The binder covers a surface of helices and loops on a bacterial YdeI/OmpD-associated family protein, where charged side chains lie among aromatic ones. The binder is a helical miniprotein of 63 residues. All structures and effects on binding described here are computed predictions, and none is measured.

Target sequence: MYPPGLKMVELAKETGTWDALNEVDNLIIPEDLKIAFRDRPNSEVNFQAFPPSVRRGILEWIFNAKRPETRKKRIMETAELAKDNIRANQFR

Starting binder sequence: DLYFILRIFYNTLKKLVDAGADDDDDSEPMAAFNDIKERYGFDDPDYALFLFMRMYYFLKRNQ

The binder's third helix runs along the target from S53 to N64. Its second helix faces target R74, N89 and F91, and the acidic loop before that helix meets target A65 to T70. Each mutant is made from, and compared with, the parent sequence, meaning the best design up to that point.

D26→E lengthens an acidic residue at the start of the binder's second helix, where the aspartate forms a salt bridge with target R74. As a result, predicted affinity increases greatly, and the mutant becomes the parent sequence. Glutamate makes the same salt bridge, so the contacts do not explain the gain, though its extra methylene may let it reach the arginine with less strain.

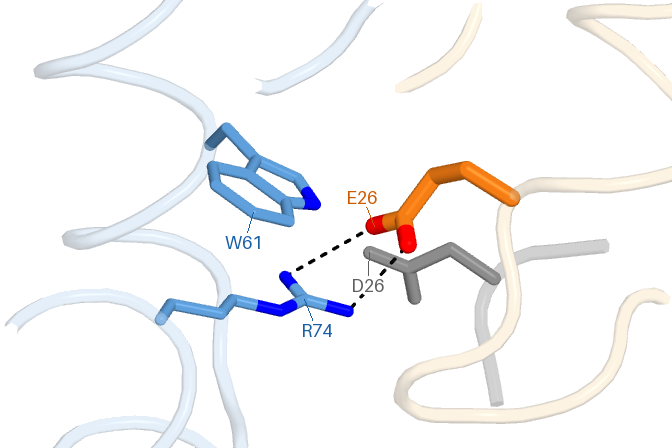
D26→E with target W61 and R74; close-ups show the old side chain in gray, the new one in orange and target residues in blue. In every panel, a dashed line is a polar contact in that particular model; some don't hold up in repeat predictions, and the text doesn't count them.

Y57→H shrinks a ring in the third helix that rests against target E60 and N64. The mutant is predicted to be strongly affinity-lowering and is dropped. Histidine reaches only N64, and binder E26 trades its salt bridge with target R74 for a hydrogen bond to target W61. The larger ring probably helps seat the helix.

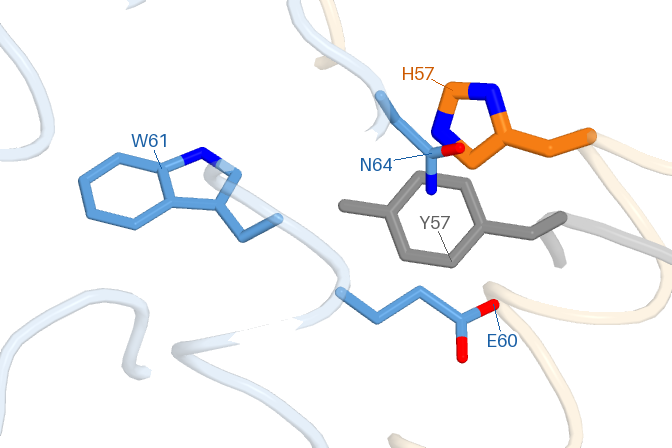
Y57→H with target E60, W61 and N64.

L49→K puts a charge in the third helix, where leucine only grazes target N89 and Q90. It has no appreciable effect on predicted binding, so leucine stays. The lysine donates a hydrogen bond to the backbone of target N89, but binder M30 and N34 lose contact with target Q90 and F91, respectively. Gain and loss may cancel.

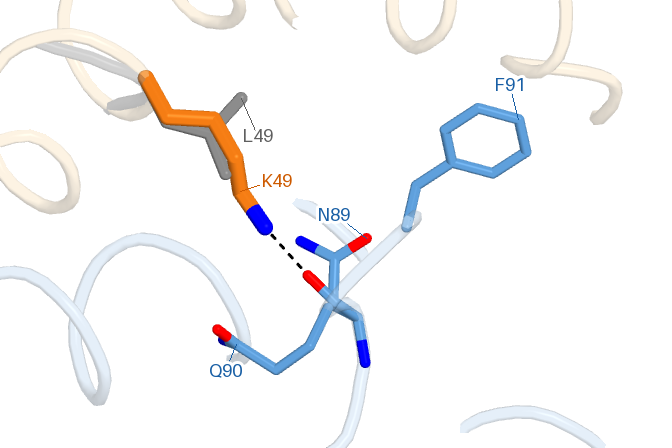
L49→K with target N89, Q90 and F91, the old binder superposed on the new pose.

M30→L and R54→I come together. The methionine, in the second helix, lies against target Q90 and F91, while the arginine, in the third, forms salt bridges with target D25 and E60. The pair seems to hurt predicted binding badly and is discarded. No reliable bound arrangement emerges. Isoleucine cannot pair with acids, which is a plausible cause, but the two changes cannot be separated here.

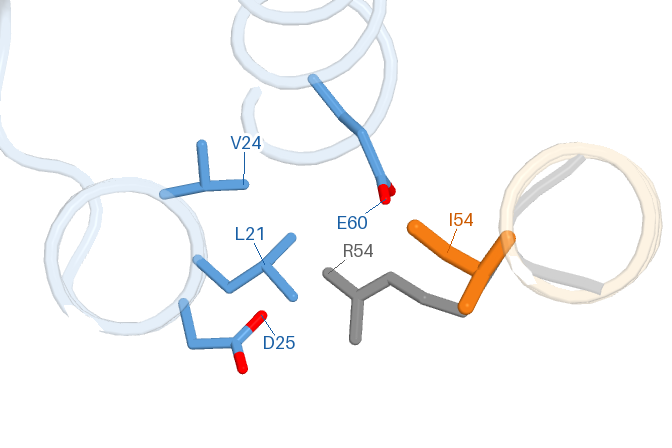
R54→I with target L21, V24, D25 and E60, the mutant superposed on the earlier design's pose.

E26→V replaces the partner of target R74 with a small, branched hydrocarbon. In this model, it appears to leave the binder far worse at binding the target, and glutamate stays. The complex cannot be placed with confidence, perhaps because valine offers the arginine neither a charge nor a polar group.

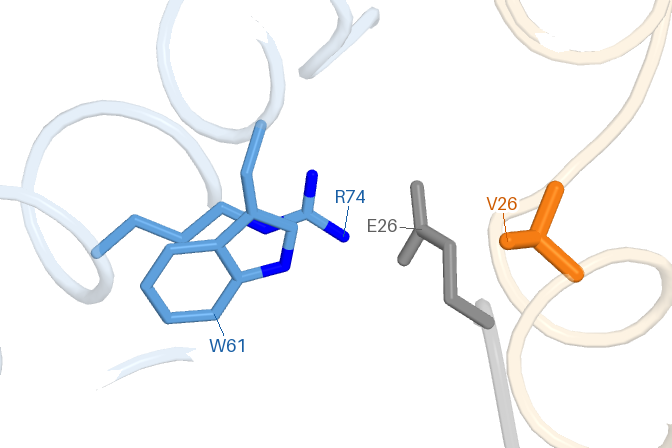
E26→V with target W61 and R74, the mutant overlaid on the earlier design's pose.

E26→Y exchanges the same salt-bridging glutamate for an aromatic ring. Predicted affinity decreases sharply as a result, and the change is dropped. The tyrosine leans on target F91 and the binder shifts, with its D24 pairing with target R74 and letting go of target A65 and K66. The ring may be too bulky for the original arrangement.

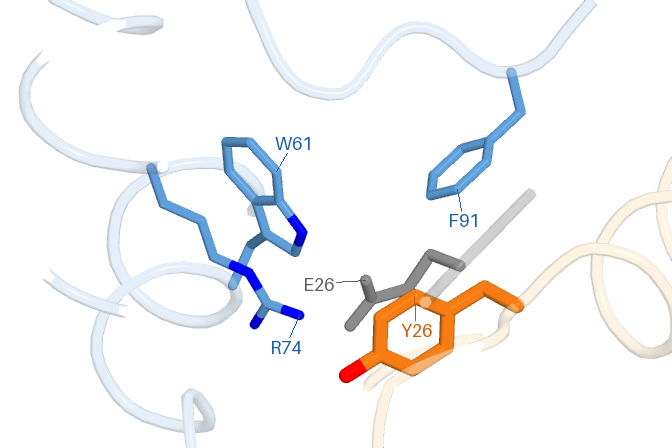
E26→Y with target W61, R74 and F91.

R7→L and E26→T alter a first-helix arginine with no consistent target contact and the glutamate paired with target R74. The mutant is predicted to be affinity-enhancing and becomes the parent sequence. L7 also makes no lasting contact, and T26 only brushes target W61 and R74. Elsewhere, binder D22 gains a salt bridge with target R67, and binder M30 settles against target N89. These contacts may outweigh the lost ion pair, but neither change can be credited alone.

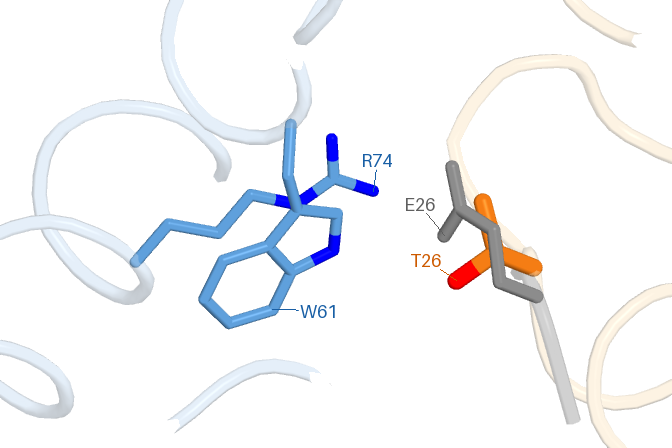
E26→T with target W61 and R74.

R54→K keeps the positive charge at the position that bridges target D25 and E60. It greatly weakens predicted binding, so arginine stays. The lysine turns to target W18 and D19, and the binder's first helix picks up contacts near the target's N-terminus. Arginine's broad guanidinium group likely spans the two original acids in a way that a single amine cannot.

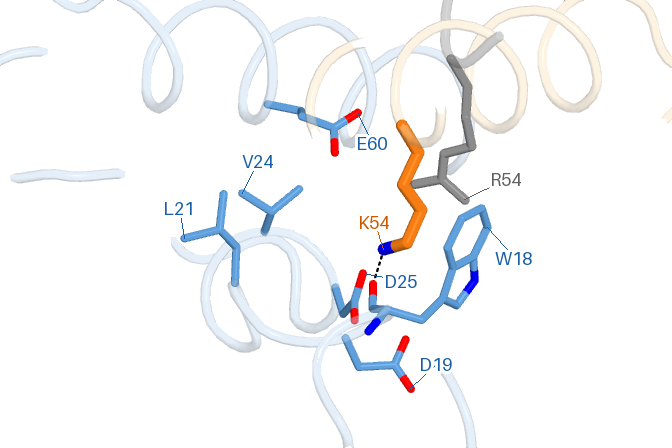
R54→K with target W18, D19, L21, V24, D25 and E60.

T26→W puts the largest side chain where threonine lightly touches target W61 and R74. The change seems to hurt predicted binding severely and is not kept. The model finds no dependable placement for the binder. As with tyrosine, crowding is a likely reason.

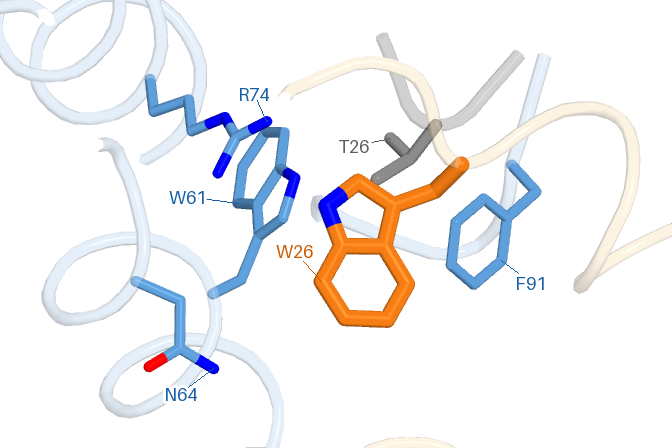
T26→W with target W61, N64, R74 and F91, the mutant overlaid on the earlier design's pose.

F50→Y and R54→K change two third-helix residues, the phenylalanine lying against target R56 and the arginine bridging target D25 and E60. In this model, they appear to leave the binder much worse at binding, and both are dropped. Y50 keeps the R56 contact and adds a hydrogen bond to target D25. K54 forms a salt bridge with that aspartate but merely rests against target E60 and W18. Lysine alone already causes a large predicted loss, so the tyrosine's own effect is unclear.

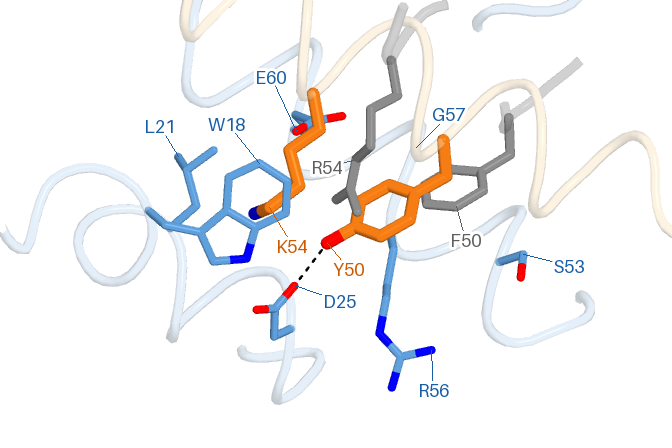
F50→Y and R54→K with target W18, L21, D25, S53, R56, G57 and E60.

N34→H replaces a second-helix amide that touches target F91. As a result, predicted affinity increases, and the mutant becomes the parent sequence. Histidine keeps the contact, and its ring may fit the phenylalanine better. Binder T26 also gains a hydrogen bond to target W61, which could contribute, while binder F58 loses touch with target M8.

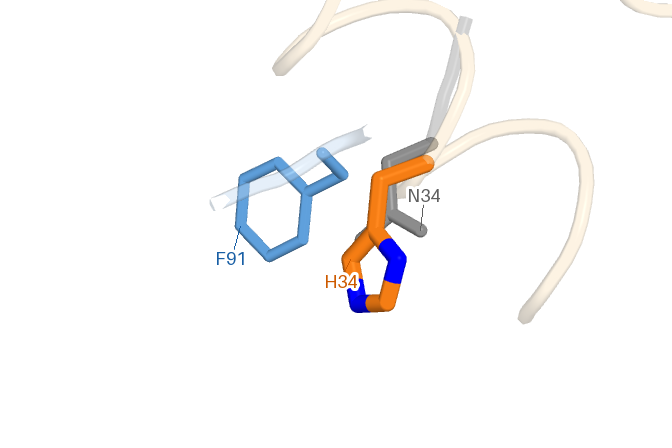
N34→H with target F91.

T26→V swaps a methyl for the hydroxyl of the threonine now hydrogen-bonded to target W61. The mutant is predicted to be strongly affinity-lowering, and threonine stays. No trustworthy complex is obtained. Since the two side chains have nearly the same shape, the comparison suggests that this site needs a polar group.

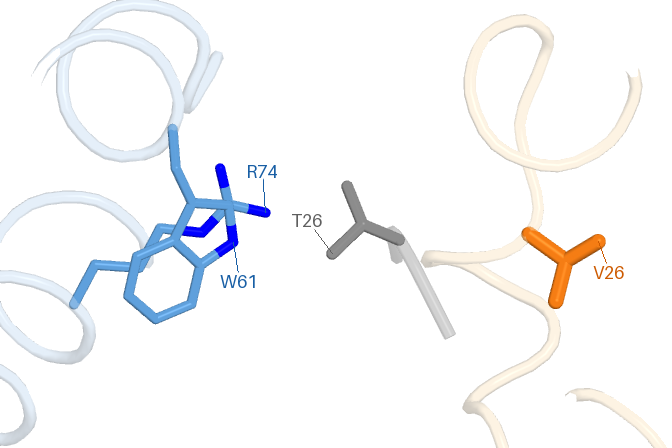
T26→V with target W61 and R74, the mutant superposed on the earlier design's pose.

D24→Q lengthens and neutralizes a residue in the binder's loop. The aspartate nestles against target A65, K66, R67 and T70, with hydrogen bonds to the K66 and R67 backbone and to T70, plus a salt bridge with R67. The change weakens predicted binding by a wide margin and is discarded. Glutamine bonds to the backbone of target N64 and K66 but loses R67 and T70, and the links from binder D22 to target R67 and binder T26 to target W61 disappear. A short carboxylate probably suits this tight cluster of donors best.

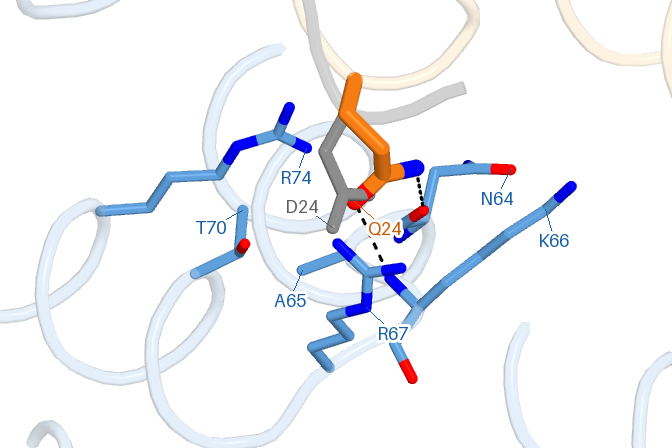
D24→Q with target N64, A65, K66, R67, T70 and R74.

A31→K puts a long, charged side chain in the second helix, where alanine touches target F91. The change seems to do essentially nothing to predicted binding, and alanine stays. Lysine also lies against F91, presumably through its hydrocarbon stem, with room for the charged tip to reach solvent.

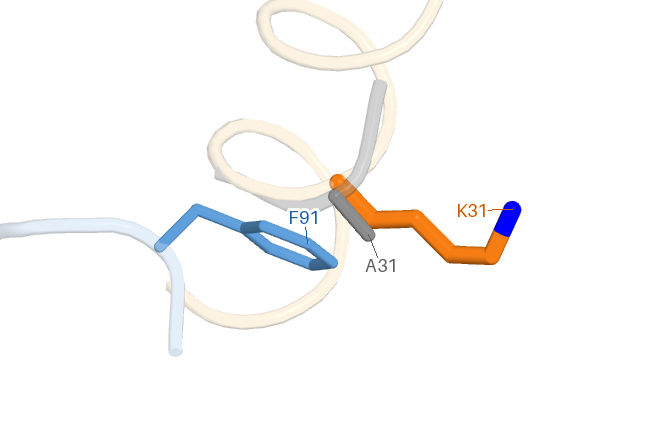
A31→K with target F91.

R54→K is now made in the parent sequence carrying H34, where the arginine still bridges target D25 and E60. In this model, it appears to leave the binder worse at binding, and arginine is retained. The lysine pairs with target E60, touches W18 and hydrogen-bonds to N22, but misses D25. Again, the likely shortfall is that it does not hold both acids at once.

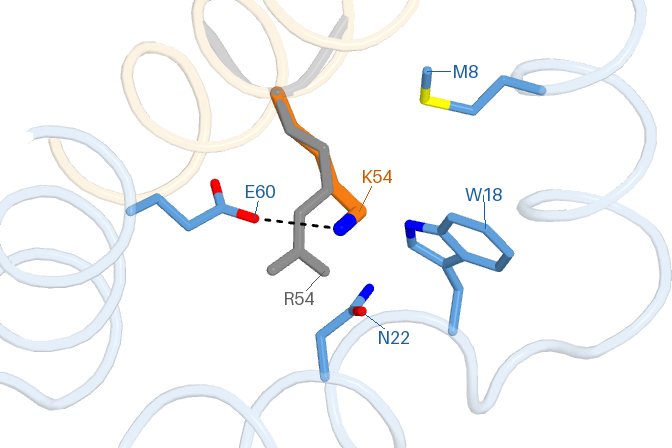
R54→K with target M8, W18, N22 and E60, the old binder superposed on the new pose.

Y47→N removes a third-helix ring that lies against target S53. With this change, predicted affinity holds, and the parent sequence keeps its tyrosine. Asparagine hardly reaches the serine, which suggests that this contact contributes little.

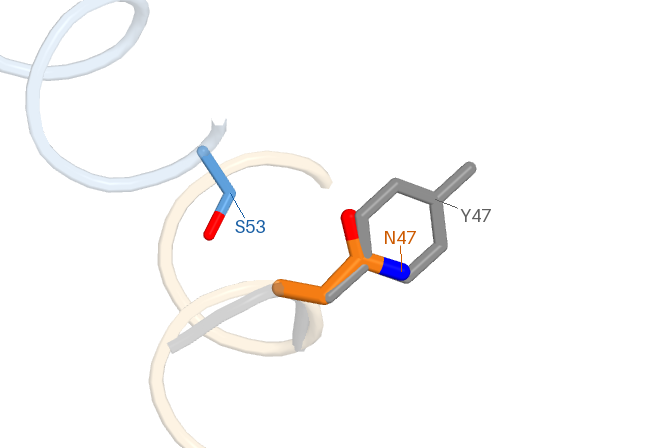
Y47→N with target S53.

The best design overall carries R7→L, D26→T (by way of glutamate) and N34→H. Its interface is modelled with confidence, and it is predicted to bind far better than the starting binder.

Final binder sequence: DLYFILLIFYNTLKKLVDAGADDDDTSEPMAAFHDIKERYGFDDPDYALFLFMRMYYFLKRNQ

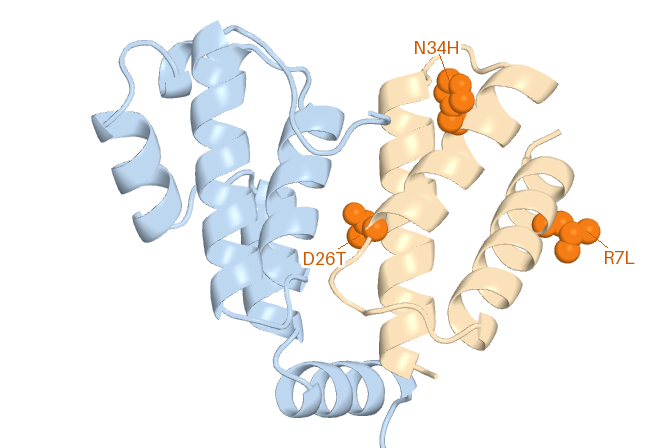
The whole final complex, with the target in pale blue, the binder in pale orange and side chains that differ from the start as orange spheres.

The predictions favor a binder with a short acid at position 24 for the target's K66, R67 and T70, an arginine at 54 spanning target D25 and E60, and a tyrosine at 57 over target E60 and N64. Binder position 26 does best with a polar side chain of modest size, either glutamate facing target R74 or threonine (introduced alongside L7) facing target W61. At 34, histidine is preferred to asparagine beside target F91. The salt bridges from binder D22 to target R67 and binder D46 to target R87, and the contacts of binder M30, F50 and R61, complete the modelled interface but are not tested individually.

Binder positions 31, 47 and 49 tolerate the substitutions tried, with no predicted gain. The predictions argue against valine or large aromatics at 26, glutamine at 24, histidine at 57 and lysine at 54, even though that lysine preserves the charge.